# Fitting a nanobody to the N-terminal helix of a putative nucleic acid-binding protein

An isoleucine near the N terminus stands out on this target, a putative nucleic acid-binding protein from Pseudomonadota. Side chains from CDR1, CDR3 and the framework of the starting nanobody all gather around it.

Target: MSLLILVAIVEVLSQRYRRPSRNDLFALVLAASEACPLLTGDRDLRAAAESEGVDVFGTLWLVTEMVRTQKISAHVARAAYQRMRDSGRRLPWDEAERLLAGLDELA

Starting nanobody: QVQLQESGGGLVQAGGSLRLSCAASGNTSGISFMGWYRQAPGKEREFVAGIGYDSTAYADSVKGRFTISRDNAKNTVYLQMNSLKPEDTAVYYCAANRLRPGLDYWGQGTQVTVSS

This is the structural model for those sequences.
């Protein structure tokens, strides 16, 4: 994708999606162009990406998938979540544990 | 494998109007963006107007004078150019993009000349 076309697409999308920043829309267009999912916790960018047919994943999905595919253990995931929580990250911690507990039951 | 064919260029007096057309052919499924660019002699190619499904964007220099529209049944995009000025003189290029995965297509260009 050429830069001239990429910038124009971002400008067109900025007229439809007023809340995401220009840089956010740039990331959306790049994810779509490369046929990659977009990683974001931002509600407005998620809505725009879903509207454009781009798969969106957040931190909980990513960590759950790493445990499901055995790239990390559930113990490592819980420790990582605790470190994130201790550092002030705001995630739905009850949902994070529910997802990990579900994987333990399938094991 | 999309081909873009521009038409409608020509010579017009300042204050006049022209309508450019760009017909897309070949495998046009998945084309989500079409747009117009222009290049004057000695200058870089610049964005003029673009259209997605239901949204448009314009360069500041053409807002209020140019209107982009699309006929999806004909796979054709139009640029209605009103109140033309000599500085609008350029070769006008049609572009299209298949966003997923990203593929760009360019037309050959059509000359627009605005005389004073």
């Amino acid at each position: 994708m050429s830069l001239l076309i990429l910038v124009a697409i971002v400008e067109v999308l900025s007229q439809r999606y007023r809340r995401p920043s220009r840089n956010d829309l740039f990331a959306l267009v790049l994810a779509a162009s490369e046929a990659c999912p977009l990683l974001t916790g931002d509600r407005d960018l998620r809505a725009a990406a879903e509207s454009e047919g781009v798969d969106v994943f957040g931190t909980l999905w990513l960590v759950t998938e790493m445990v499901r595919t055995q790239k990390i253990s559930a113990h490592v995931a819980r420790a990582a979540y605790q470190r994130m929580r201790d550092s002030g990250r705001r995630l739905p911690w009850d949902e994070a544990e529910r997802l990990l507990a579900g994987l333990d039951e399938l094991a | 494998q999309v081909q873009l064919q521009e038409s409608g260029g020509g010579l017009v007096q300042a204050g006049g109007s022209l309508r450019l057309s760009c017909a897309a052919s070949g495998n046009t499924s998945g084309i989500s963006f079409m747009g117009w660019y222009r290049q004057a002699p000695g200058k870089e190619r610049e964005f003029v107007a673009g259209i997605g499904y239901d949204s448009t964007a314009y360069a500041d220099s053409v807002k209020g004078r140019f209107t982009i529209s699309r006929d999806n049944a004909k796979n054709t995009v139009y640029l209605q150019m009103n109140s033309l000025k000599p500085e609008d003189t350029a070769v006008y290029y049609c572009a299209a993009n298949r966003l997923r995965p990203g593929l760009d297509y360019w037309g050959q260009g059509t000359q627009v000349t605005v005389s004073s």

That isoleucine is target I5, on a helical face shared with L4, A8, I9 and V12. Numbering is sequential along each chain, and all substitutions are in the nanobody. The structures and binding outcomes here are computational estimates, and none has been measured.

## The CDR2 edge

The first design changes Y to R at position 53 and is predicted to bind better than the start. The tyrosine has no steady contact, whereas arginine forms a salt bridge with target E52. Nearby, binder S55 gains contacts with target V12 and Q15. This becomes the running best.

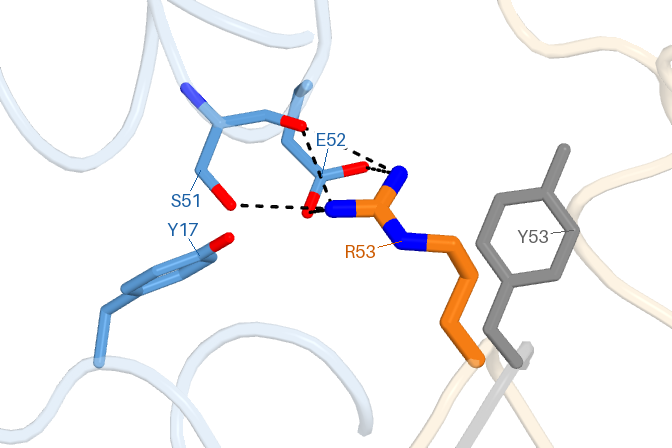
Y to R at position 53 near target Y17, S51 and E52, with the old side chain gray, the new one orange and target residues blue. Throughout, dashed lines are the polar contacts of just the one model drawn; the text counts only contacts that most of the models share.

## CDR3 beside target S33

G to I at position 102 is predicted to weaken binding sharply. The glycine makes backbone hydrogen bonds with target M1 and S33, while the variant yields no reliable pose. A branched side chain may not fit such a close approach.

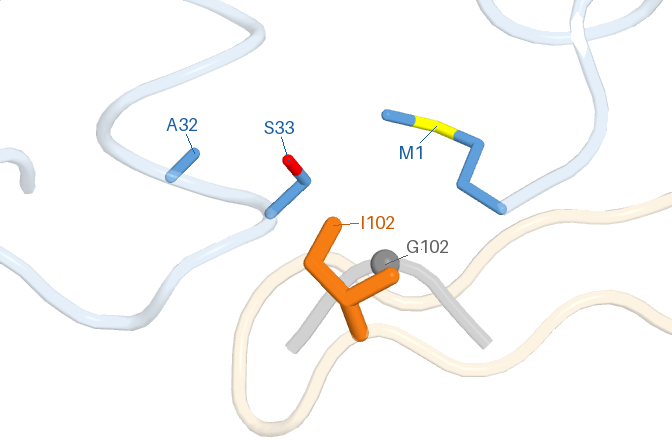
G to I at position 102, with target M1, A32 and S33.

Pairing L to I at position 99 with G to A at position 102 leaves the score about level. Both positions lose their backbone hydrogen bonds, but binder R100 finds new contacts at target A32 and A35, which may compensate. Neither substitution is kept.

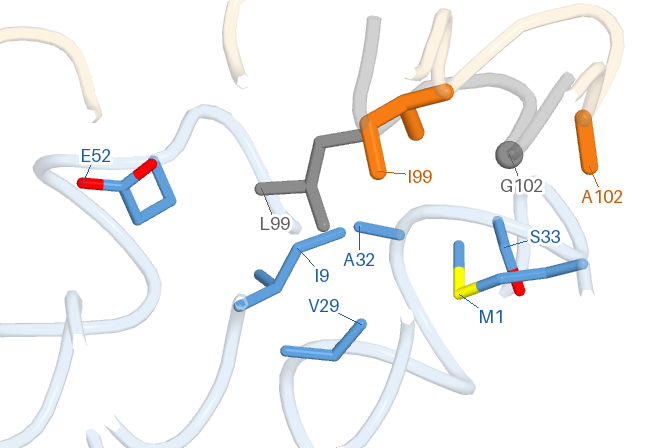
L to I at position 99 and G to A at position 102, near target M1, V29, A32 and S33.

## Along the helix and its N-terminal end

With G to I at position 52 and P to T at position 101, the nanobody is more likely to bind, by the model. Glycine only grazes target V12, while isoleucine packs against I9, V12 and L13. Position 101 stays peripheral, so the added hydrophobic packing is the likelier cause, though it is not isolated. Both substitutions join the running best.

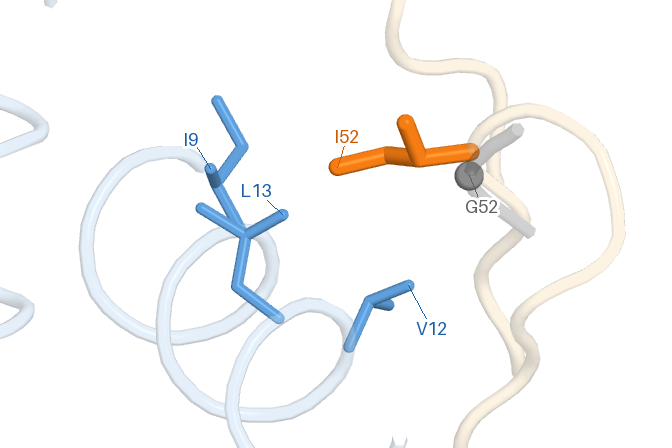
G to I at position 52, with target I9, V12 and L13.

The combination of R to N at position 53 and D to L at position 104 is computed to be strongly unfavorable. Asparagine gives up the salt bridge to target E52. Leucine still touches target I5 but loses the aspartate's hydrogen bonds to the backbone and side chain of S2. Either loss could matter.

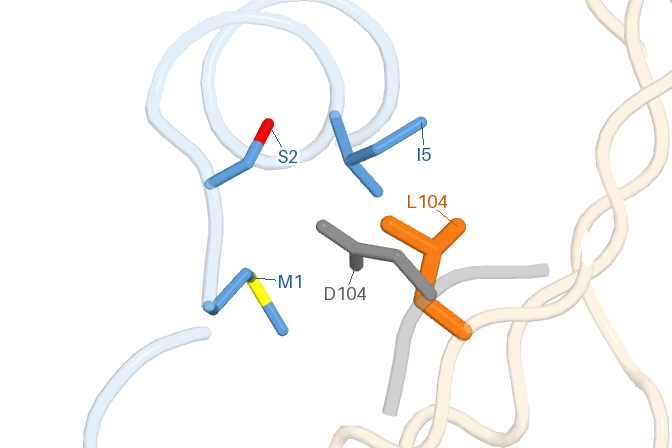
D to L at position 104, with target M1, S2 and I5.

Next come S to K at position 55, L to F at position 99 and D to E at position 104, with little predicted change in binding. Glutamate preserves the hydrogen bonds to target S2. Lysine reaches target Q15 and R16, while phenylalanine touches A32 and E52 but drops the backbone bond to S33. The running best stands.

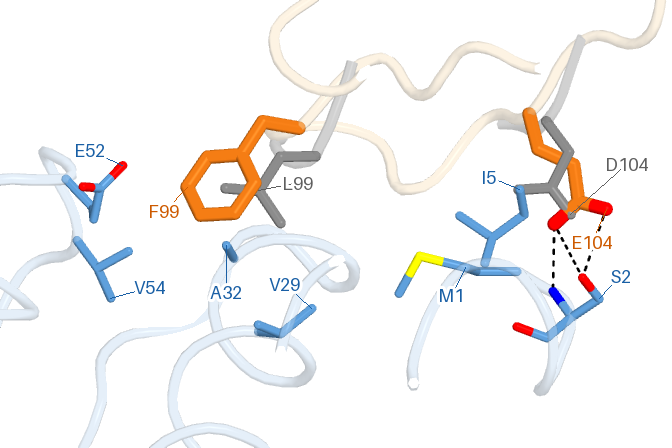
L to F at position 99 and D to E at position 104, with target S2, I5, A32 and E52.

A design with I to L at position 52, S to V at position 55 and G to E at position 102 is far inferior by the score. Valine adds packing, but leucine misses target I9, and glutamate sits near the like charge of target E34. Poorer fit and repulsion are both plausible causes.

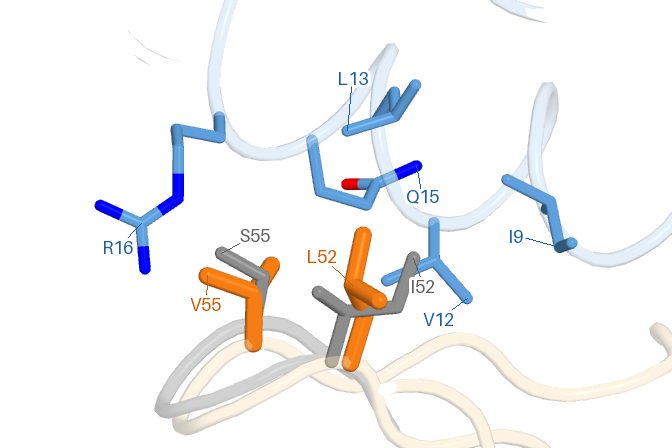
I to L at position 52 and S to V at position 55, with target I9, V12, L13, Q15 and R16.

## CDR3 and the target's first residues

Substituting S to N at position 55, L to W at position 99 and G to F at position 102 is predicted to weaken binding. The rings find packing, tryptophan on target L28 and A32 and phenylalanine on M1, V29, A32 and S33. However, the loop's backbone-to-backbone bonds with target M1 and S33 disappear, perhaps a poor trade.

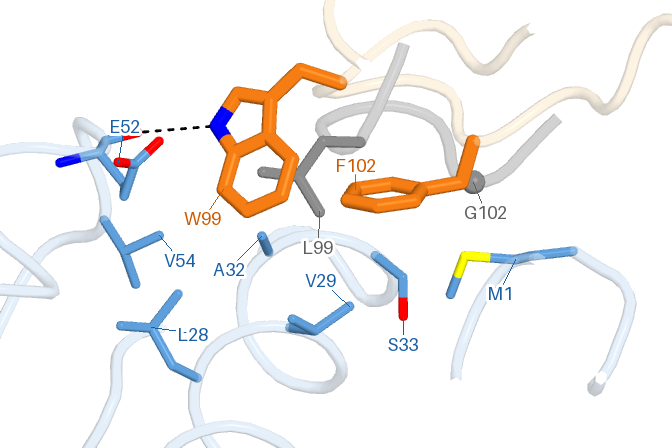
L to W at position 99 and G to F at position 102, with target M1, L28, V29, A32 and S33.

On its own, D to F at position 104 makes the nanobody much less likely to bind, by the model. The ring rests on target S2 and I5 but cannot replace the carboxylate's hydrogen bonds. Given the leucine and glutamate designs, this position seems to need an acceptor for target S2.

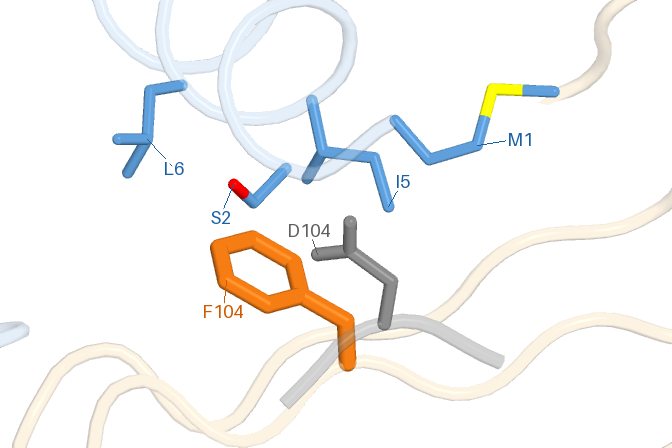
D to F at position 104, with target M1, S2, I5 and L6.

S to F at position 55, T to W at position 101 and G to L at position 102 together are computed to be unfavorable. Phenylalanine meets target R16, tryptophan hardly engages, and leucine adds packing on target S33. Binder L99 loses target A32, but the contacts offer no clear explanation.

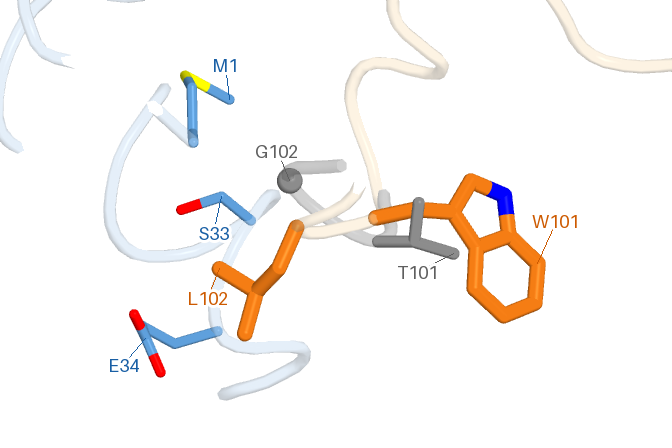
T to W at position 101 and G to L at position 102, with target M1, S33 and E34.

## The helix face and its rim

With A to P at position 57 and N to R at position 97, the design is predicted to bind far worse. No dependable pose emerges. Originally, alanine lies against target E11 and V12, and asparagine against I5 and I9. Proline may distort the backbone, or arginine may push charge into a hydrophobic patch.

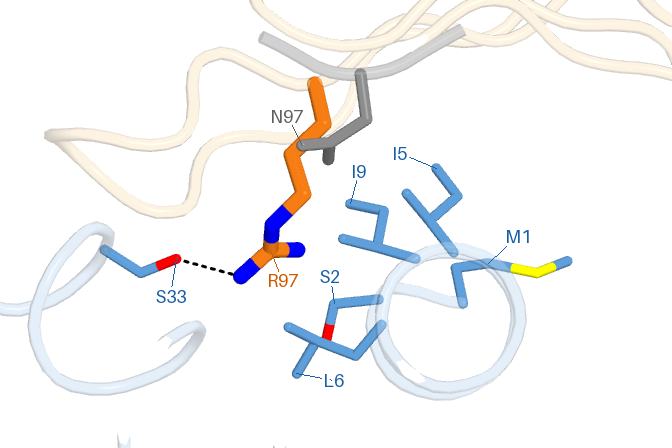
N to R at position 97, with target M1, I5, I9 and S33.

The score hardly moves for S to D at position 55 with N to W at position 97. Aspartate forms a salt bridge with target R16, and tryptophan extends its packing to M1 and S33. Binder L99 meanwhile loses its hold on target A32 and S33, possibly cancelling the gains. The pair is not kept.

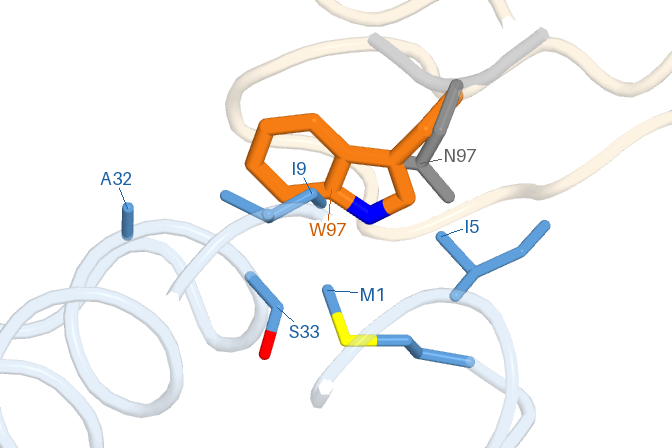
N to W at position 97, with target M1, I5, I9, A32 and S33.

Combining S to T at position 55, R to K at position 98 and L to S at position 99 is superior by the score. Threonine packs on target V12, Q15 and R16, where serine makes only glancing contact. Position 98 has no steady partner either way. Serine 99 keeps the backbone bond to target S33, suggesting that leucine's packing is dispensable. No one substitution can be credited, and all three enter the running best.

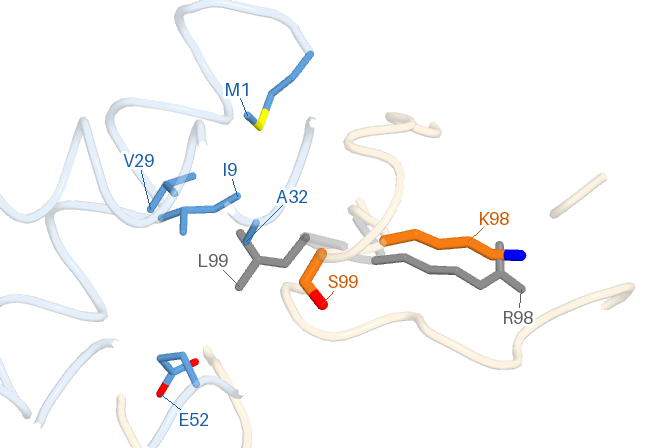
L to S at position 99 and R to K at position 98, near target V29, A32 and E52.

S to D at position 99 plus G to N at position 102 is predicted to bind worse. Asparagine adds hydrogen bonds to target S33 and E34, but aspartate loses the backbone bond to S33 and has no lasting contact. Extra negative charge may also be unwelcome near the target's glutamates.

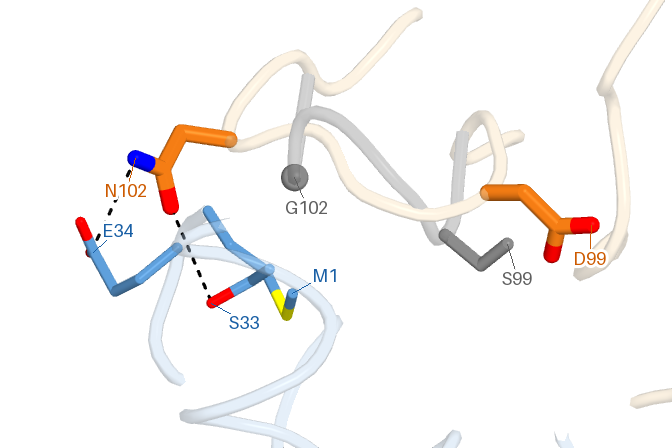
G to N at position 102 and S to D at position 99, with target M1, S33 and E34.

## The hydrophobic center and its supports

Changing F to R at position 33 and I to E at position 52 is computed to be very unfavorable. The original pair covers target I5, A8, I9, V12 and L13, and the variant cannot be placed with confidence. Burying charges against this nonpolar surface is probably too costly.

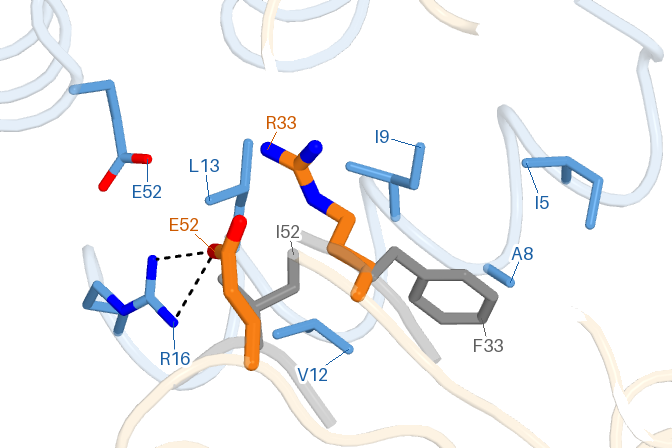
I to E at position 52 and F to R at position 33, with target I5, A8, I9, V12 and L13.

After I to Y at position 51, binding is less likely, by the model. Both residues merely brush target V12, though binder A95 loses contact with target I5. The effect may be indirect, through the nanobody's own packing.

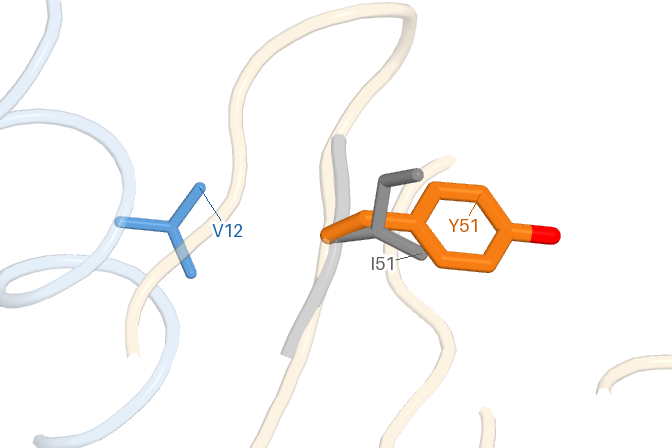
I to Y at position 51, with target V12.

I to F at position 52 is predicted to weaken binding greatly. Phenylalanine touches the same target I9, V12 and L13, but binder F33 loses V12 and binder R45 loses target L4. The larger ring may shift the helix in its seat.

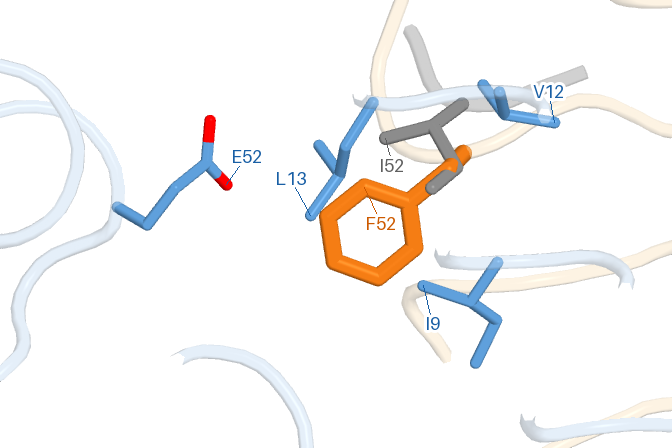
I to F at position 52, with target I9, V12, L13 and E52.

A to T at position 95 with A to Y at position 96 is much inferior by the score. No convincing complex is found. The first alanine packs against target I5 and the second skims it, so larger side chains may crowd the interface or disturb the base of CDR3.

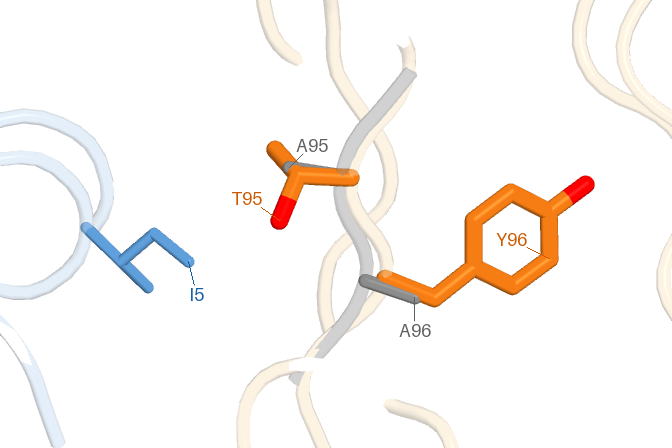
A to T at position 95 and A to Y at position 96, laid onto the earlier design's pose beside target I5.

## What this target wants

The overall best carries I52, R53, T55, K98, S99 and T101. It has a confidently modelled interface and is predicted to bind far better than the start.

Final nanobody: QVQLQESGGGLVQAGGSLRLSCAASGNTSGISFMGWYRQAPGKEREFVAGIIRDTTAYADSVKGRFTISRDNAKNTVYLQMNSLKPEDTAVYYCAANKSRTGLDYWGQGTQVTVSS

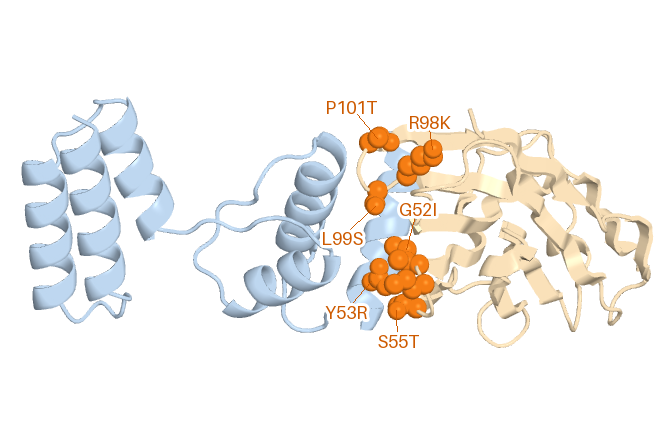
The final complex, with the target pale blue, the nanobody pale orange and side chains that differ from the start as orange spheres.

The predictions favor close, uncharged packing along the target helix. Binder F33 and I52 cover its center, with isoleucine preferred over the larger phenylalanine at 52. Binder Y37, R45 and F47 hold target L4 and A8, while A95, N97 and W106 surround I5.

At the edges, they favor arginine at 53 for target E52 and a carboxylate at 104 for target S2. Threonine suits the rim at 55, although other residues are tolerated. In CDR3, serine at 99 and glycine at 102 keep backbone bonds to target S33 and M1.

The changes to avoid, by the model, are charges at the hydrophobic center, a nonpolar residue at 104, anything bigger than alanine at 102, and added bulk at 51, 95 or 96. Several of these warnings rest on combined substitutions, so the blame for any one position is uncertain.